# Mutations in a minibinder designed against the Attini Gag-Pol polyprotein

The target was the Gag-Pol polyprotein from Attini, of which the sequence below may be a single domain.

Target sequence: MFFTDGSKVDHSTYVGAAIYSPQLQLELMIKLSSYTSVFSAEAYAIYTAITISIDMNLPSATIVTDSMNVLETLKGFRNSTNNYLIPFIKSSLEEAESKGTAIHFIWVPSHSGITGNEKADQLAKRAISKGIELNFKVPYSDLCVVTNSKITEDFYQHLATLADFKGSYYFENIFNRAAKP

Starting binder sequence: MLRKKYNLSAEEVEERIEEILEEAAEELAKSDEDNGIVIIDYIDEDGDKQRLIFFLLKAGDIIREYLIRRQ

Modelled complex:
């Protein structure tokens, strides 16, 4: 049984992901780029657990998560993300099936008193500082959020410069910081 | 859908919940069902009725939807 979790703390330089298996005596702590979303950290932990299950030739693996969002996205109920981890997870599930590794998921409520899930949560938080760095590519959907925020900020900085030069008219009457397309 | 319901003490929940979920996962794996639900009712330390709900999902259900969408 694999317990997986991701953790992001405000103003942290890293995001944590963890995989815990009491049966395998596995406590894997991974630190990820600060641009990584909690969704992507949780998805990466799930992906890693599947990969370990295949590489160890396990006859079956149960993957426990408290992320309903990742499971709903895997089921295709949420189609709006350009996140490479989703097709990677789906391809790894196909590989597991072809190799005779039976994989299934359990969703658990957050803070439900499940010891393994609480351990994975603790490890994911510790991973922010003590986790290993792996060759991880930040998903495009996470980078798009950062890029859009930076573009918007650069645009407002440009407007603020114009407002100081030509007065507040452009800033208050034509370009409002709260205005959106 | 595989359905399992338990009425437990707070002590049994604390001690046995992972075993119960693992057993339910094994039962789901042997069945023809794609998914399952586990419901655990118990009375907490304050005397309040509590309900825990867990969802189980086979990878085959995800793979089938993925293949359909690829077409």
């Amino acid at each position: 049984m694999f317990f997986t979790d991701g953790s992001k703390v405000d103003h942290s330089t890293y995001v944590g992901a963890a995989i815990y298996s009491p049966q395998l005596q596995l406590e894997l702590m991974i630190k990820l780029s600060s641009y990584t979303s909690v969704f992507s950290a949780e998805a990466y932990a799930i992906y890693t657990a599947i990969t370990i299950s295949i590489d160890m030739n396990l006859p079956s693996a149960t993957i426990v998560t408290d992320s309903m969002n990742v499971l709903e996205t895997l089921k295709g109920f949420r189609n709006s993300t350009n996140n490479y981890l989703i097709p990677f997870i789906k391809s790894s599930l196909e590989e597991a099936e072809s190799k005779g590794t039976a994989i299934h998921f359990i969703w658990v409520p957050s803070h439900s008193g499940i010891t393994g899930n609480e351990k994975a949560d603790q490890l994911a938080k510790r991973a922010i500082s003590k986790g290993i760095e792996l060759n991880f590519k930040v998903p495009y959907s996470d980078l798009c959020v950062v890029t859009n925020s930076k573009i918007t900020e650069d645009f407002y900085q440009h407007l603020a410069t114009l407002a100081d030069f030509k007065g507040s008219y452009y800033f208050e009457n034509i370009f409002n910081r709260a205005a959106k397309p | 859908m595989l359905r399992k319901k338990y009425n437990l003490s707070a002590e049994e929940v604390e001690e046995r919940i992972e075993e119960i979920l693992e057993e339910a996962a094994e039962e789901l794996a042997k069945s023809d069902e794609d998914n399952g639900i586990v419901i655990i009712d118990y009375i907490d330390e304050d005397g309040d009725k509590q309900r825990l709900i867990f969802f189980l999902l086979k990878a085959g259900d995800i793979i089938r939807e993925y293949l359909i969408r690829r077409q």

All structures and outcomes described here were computed, and none was confirmed by experiment.

## 1. I63E

The binder mutation I63E was predicted to bind more weakly than the starting design. I63, in the binder's second helix, had packed against target L93, E94 and E97, whereas the variant could not be placed on the target with confidence. Glutamate probably gave up nonpolar contact with L93 while bringing a negative charge next to two acidic residues. The starting design remained the running best.

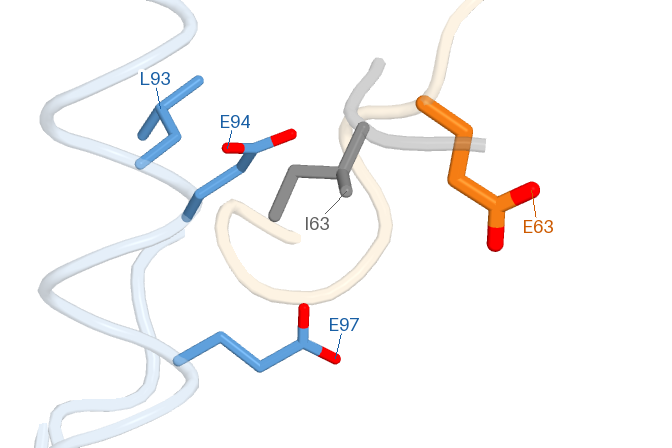
Binder I63E near target L93, E94 and E97, with the variant overlaid on the earlier design's pose, the old side chain in gray, the new one in orange and target residues in blue. In every panel, a dashed line is a polar contact in that particular model; some don't hold up in repeat predictions, and the text doesn't count them.

## 2. I53K and Y66R

Together, I53K and Y66R gave tighter predicted binding. Binder position 53, in the third strand, only grazed target W107 and P109 as either isoleucine or lysine. In the second helix, Y66 had rested against target K90, but R66 found no consistent partner. Binder R69 also lost its hydrogen bond to the backbone of target G76. These contacts did not explain the gain, and neither mutation could be credited alone. Both were carried forward in the new running best.

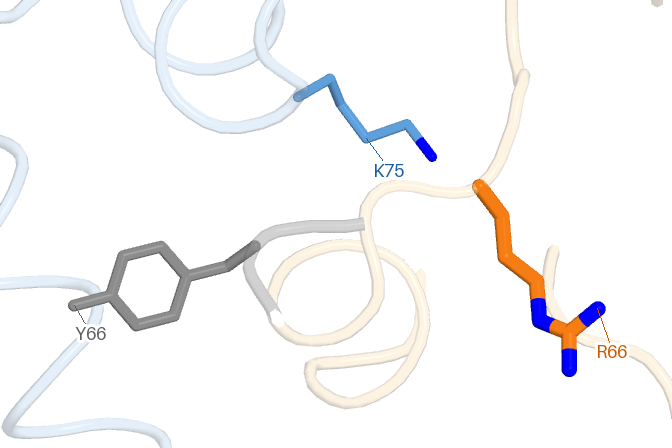
Binder Y66R and target K75, with the old binder overlaid on the new pose.

## 3. L57R

With L57R, the binder was predicted to bind far more weakly. L57, in the third strand, had packed against target K75 and formed a backbone hydrogen bond with target F105, pairing the binder's strand with one of the target's. No reliable pose emerged for the variant. Leucine can lie along the nonpolar stem of a lysine, and replacing it with a long, charged side chain probably disturbed this packing and the strand pairing beside it. The mutation was dropped.

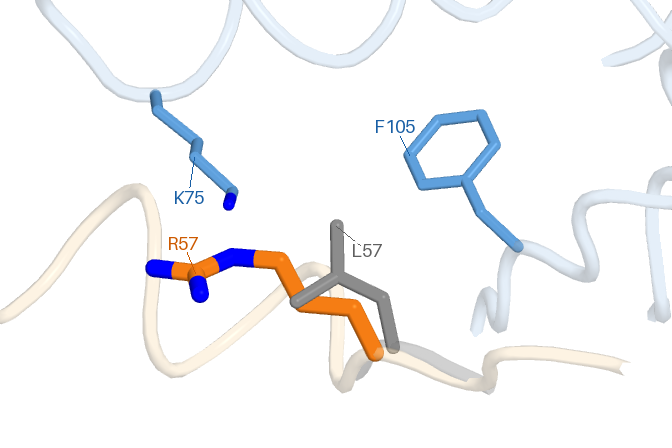
Binder L57R with target K75 and F105.

## 4. L57D and I63V

The combination of L57D and I63V was also predicted to bind far more weakly, and its placement was uncertain. In the running best, binder L57 had met target K75 and F105, while binder I63 had covered target L93, E94 and E97. Aspartate offers little nonpolar surface, and valine is shorter than isoleucine and less suited to a helix, so either could have contributed. Alongside L57R, the result suggested that position 57 needed a nonpolar side chain more than a charge complementary to K75. Neither mutation was kept.

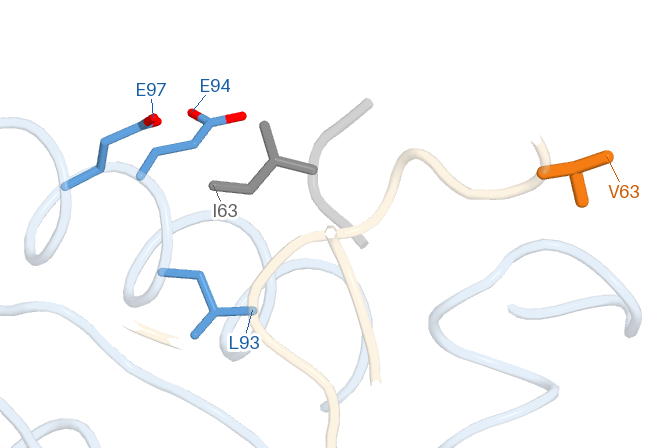
Binder I63V near target L93, E94 and E97, with the variant overlaid on the earlier design's pose.

## 5. I62D and R69Y

Predicted binding fell sharply with I62D and R69Y, leaving no dependable model of the complex. Binder I62, in the second helix, had sat against a hydrophobic patch formed by target L74, L93 and F105. Binder R69, in the loop that follows, had only brushed target F77. Placing a carboxylate against nonpolar residues is costly because it must shed water without gaining a polar partner. I62D was therefore the likelier cause, although the mutations were not separated. The running best was unchanged.

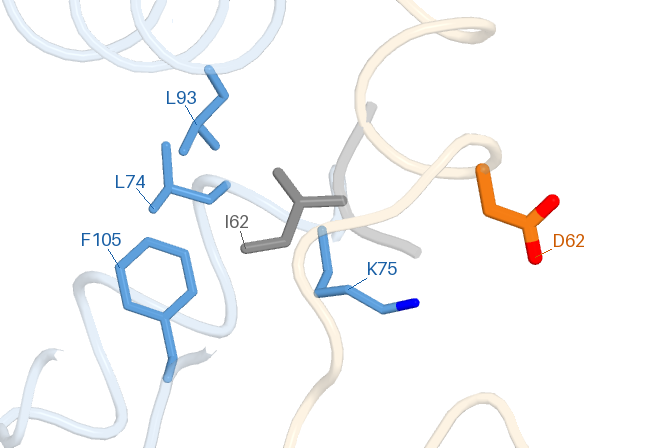
Binder I62D near target L74, K75, L93 and F105, with the variant overlaid on the earlier design's pose.

## 6. E18Y

E18Y, in the binder's first helix, was predicted to bind more weakly. Like the glutamate it replaced, Y18 packed against target F3 and I114 and hydrogen-bonded to the backbone of target T115 and G116. Elsewhere, binder E65 gained contact with target K75. The contacts thus gave no clear reason for the decline. A carboxylate may simply have suited this stretch of backbone better than a bulky aromatic ring with a neutral hydroxyl. E18 was retained.

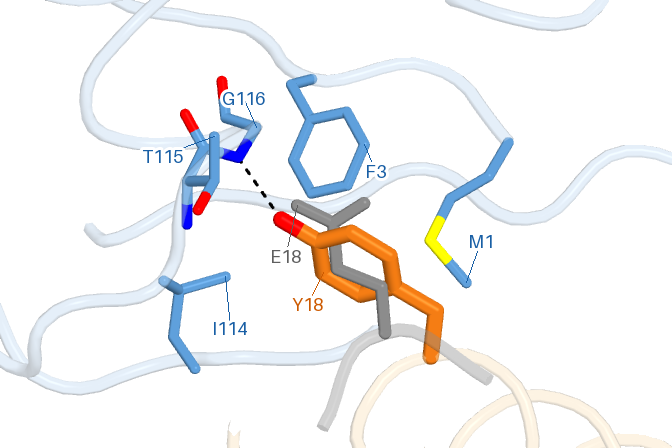
Binder E18Y with target M1, F3, I114, T115 and G116.

## 7. R69L

The R69L variant was predicted to bind about as tightly as the running best. Arginine at this binder loop position had made only glancing contact with target F77, and leucine made no lasting contact at all. Exchanging a charged side chain for a nonpolar one with so little effect suggested that position 69 lay at the margin of the interface. The mutation was not adopted.

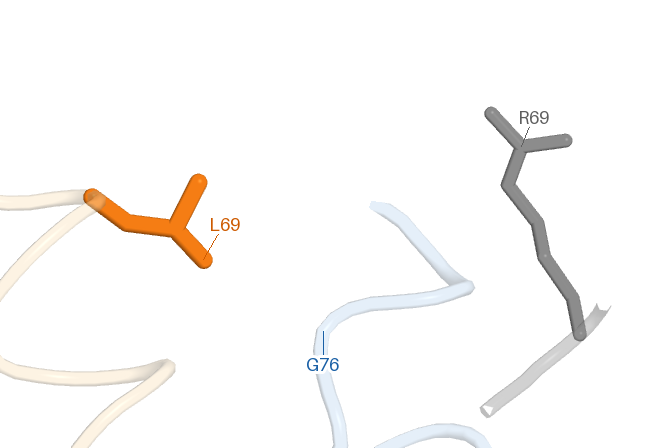
Binder R69L and target G76, with the old binder overlaid on the new pose.

## 8. I62M

Weaker binding was predicted for I62M. Binder M62 kept the contacts that isoleucine had made with target L74, L93 and F105, and also reached target K75. The wider reach brought no benefit, possibly because a long, flexible methionine filled the patch less snugly than a compact, branched isoleucine. Shape therefore seemed to matter here as well as hydrophobicity, and I62 stayed in the running best.

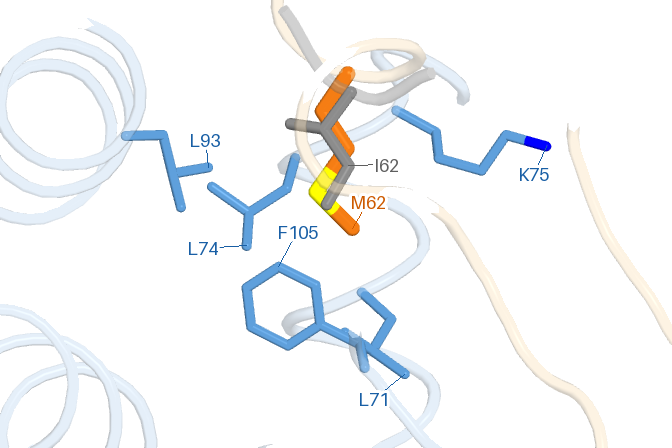
Binder I62M with target L71, L74, K75, L93 and F105.

## 9. F54L

The F54L variant was predicted to bind more tightly. F54, in the binder's third strand, had packed against target V108, P109 and I114. The smaller leucine retained V108 and P109 but no longer reached I114, and binder E22 gained a hydrogen bond to target Q23. Leucine may have preserved the useful nonpolar contact while letting the neighboring first helix settle more comfortably against the target. F54L joined I53K and Y66R in the running best.

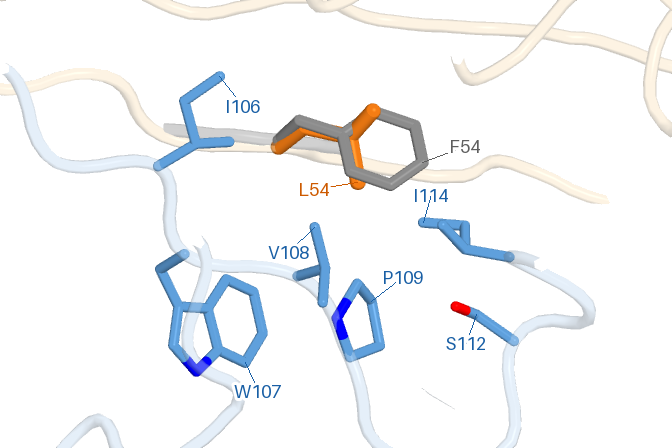
Binder F54L with target I106, W107, V108, P109, S112 and I114.

## 10. L21H and I62M

Pairing L21H with I62M produced much weaker predicted binding and no trustworthy pose. Binder L21, in the first helix, had packed against target I106, and binder I62 against target L74, K90, L93 and F105. I62M alone had caused a smaller decline, although in a design without F54L. The larger loss here suggested that a polar histidine was also a poor partner for I106, but L21H was never tested alone. Both mutations were discarded.

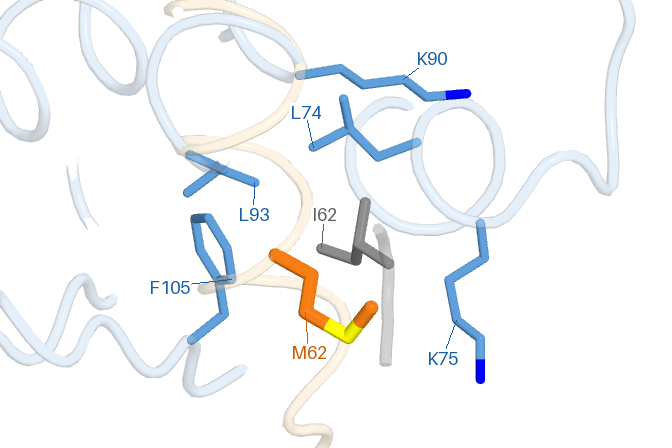
Binder I62M near target L74, K75, K90, L93 and F105, with the variant overlaid on the earlier design's pose.

## 11. A59V and R66E

The variant carrying A59V and R66E was predicted to bind far more weakly and could not be positioned reliably. A59, at the start of the binder's second helix, had nestled against target L93 and I103 and formed a backbone hydrogen bond with I103. Binder R66 touched target K90 in the running best. Glutamate would ordinarily complement a lysine, which pointed toward crowding by the branched valine as the more plausible problem. The two effects could not be distinguished, and neither mutation was carried forward.

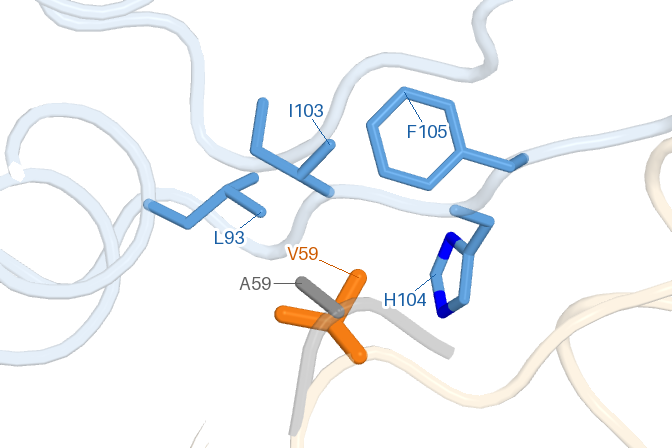
Binder A59V with target L93, I103, H104 and F105.

## 12. A59R

On its own, A59R caused a large loss of predicted affinity. The packing of binder A59 against target L93 and I103, and its backbone bond to I103, gave way to an uncertain pose. Although target E94 and E97 lay nearby as possible partners for arginine, there was probably too little room for it where the two backbones met. A need for a small side chain would account for both this result and the preceding one. A59 was kept.

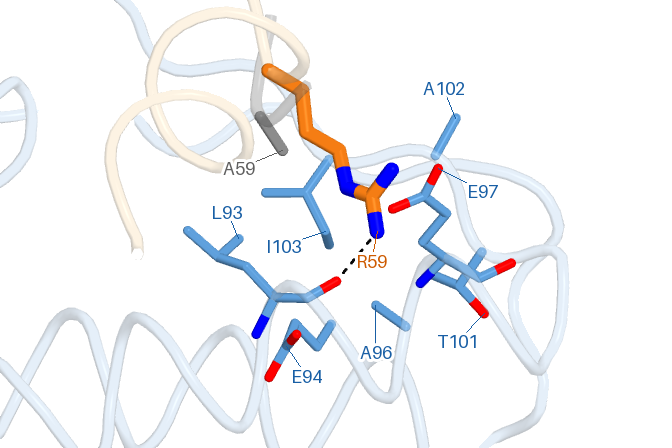
Binder A59R with target L93, E94, A96, E97, T101, A102 and I103.

## 13. L56Y

L56Y left predicted binding essentially unchanged. Leucine and tyrosine at this position in the binder's third strand both packed against target I106, and binder L21 picked up a contact with target M1. The site appeared to accept either an aliphatic or an aromatic side chain, with no evident return on the extra bulk. The running best retained L56.

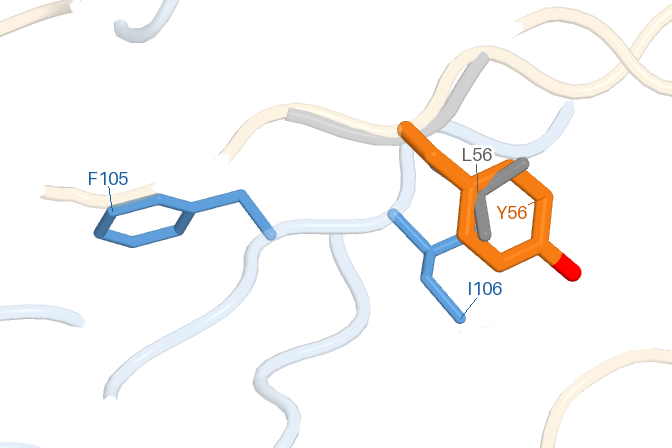
Binder L56Y with target F105 and I106.

## 14. A25D

The binder was predicted to bind more tightly with A25D. A25, in the first helix, had scarcely reached target T62 and I106. Aspartate packed against both and formed hydrogen bonds with target T62 and H104. Elsewhere, binder L52 gained contact with target P109 and binder E65 formed a salt bridge with target K75, while binder E18 and E22 lost their packing against target F3 and M1, respectively. The gain probably arose because a short carboxylate could span the gap left by alanine and engage the threonine hydroxyl and histidine ring. A25D was added to the running best.

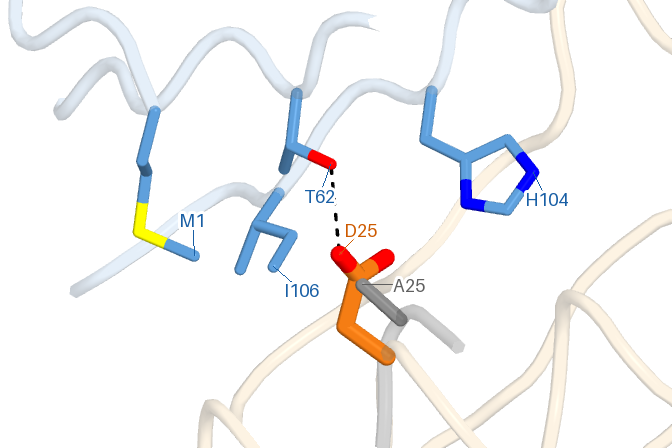
Binder A25D with target M1, T62, H104 and I106.

## 15. E18D and R69K

Predicted binding tightened when E18D and R69K were introduced together. In the binder's first helix, D18 preserved the hydrogen bonds that E18 had made with target T115, including the one to its backbone. Binder R69 had skimmed target K75, G76 and F77, whereas K69 had no persistent partner. The salt bridge between binder E65 and target K75 disappeared, as did a close approach between the like charges of binder R66 and target K90. Relief of that repulsion, or a shorter and less mobile acid at position 18, may have helped, but neither mutation was tested alone. Both were kept.

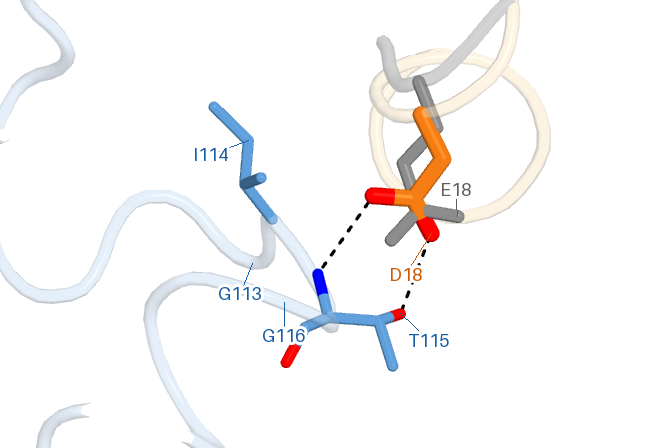
Binder E18D with target G113, I114, T115 and G116.

## The final design and what the target favors

The best design overall carried E18D, A25D, I53K, F54L, Y66R and R69K. It was predicted to bind far more tightly than the starting design, with a confidently modelled interface.

Final binder sequence: MLRKKYNLSAEEVEERIDEILEEADEELAKSDEDNGIVIIDYIDEDGDKQRLKLFLLKAGDIIRERLIKRQ

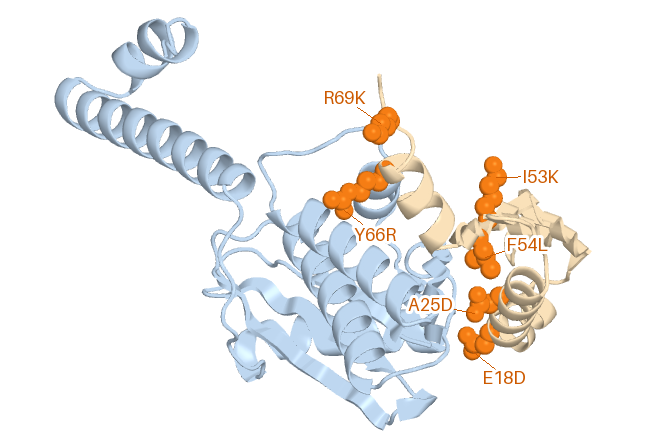
The final complex, with the target in pale blue, the binder in pale orange and side chains that differ from the start as orange spheres.

The predictions favored a binder that paired with an exposed target strand, through backbone hydrogen bonds from binder F55, L57 and A59 to target W107, F105 and I103, respectively. Along this segment they favored leucine over phenylalanine at binder position 54, a nonpolar leucine at 57 beside target K75, and a small alanine at 59. In the second helix, isoleucine was preferred at 62, against target L74, L93 and F105, and at 63, against target L93, E94 and E97. Binder D61 kept a salt bridge to target K75 but was never varied.

In the first helix, the models favored aspartate at binder position 25, facing target T62 and H104, and an acidic residue at 18, facing target T115, with nonpolar L21 between them on target I106. Position 56 tolerated tyrosine, and the peripheral position 69 tolerated leucine. The predictions argued against charge at binder positions 57, 62 and 63, added bulk at 59, methionine at 62 and tyrosine at 18, with the evidence on charge at 62 coming only from a paired mutation.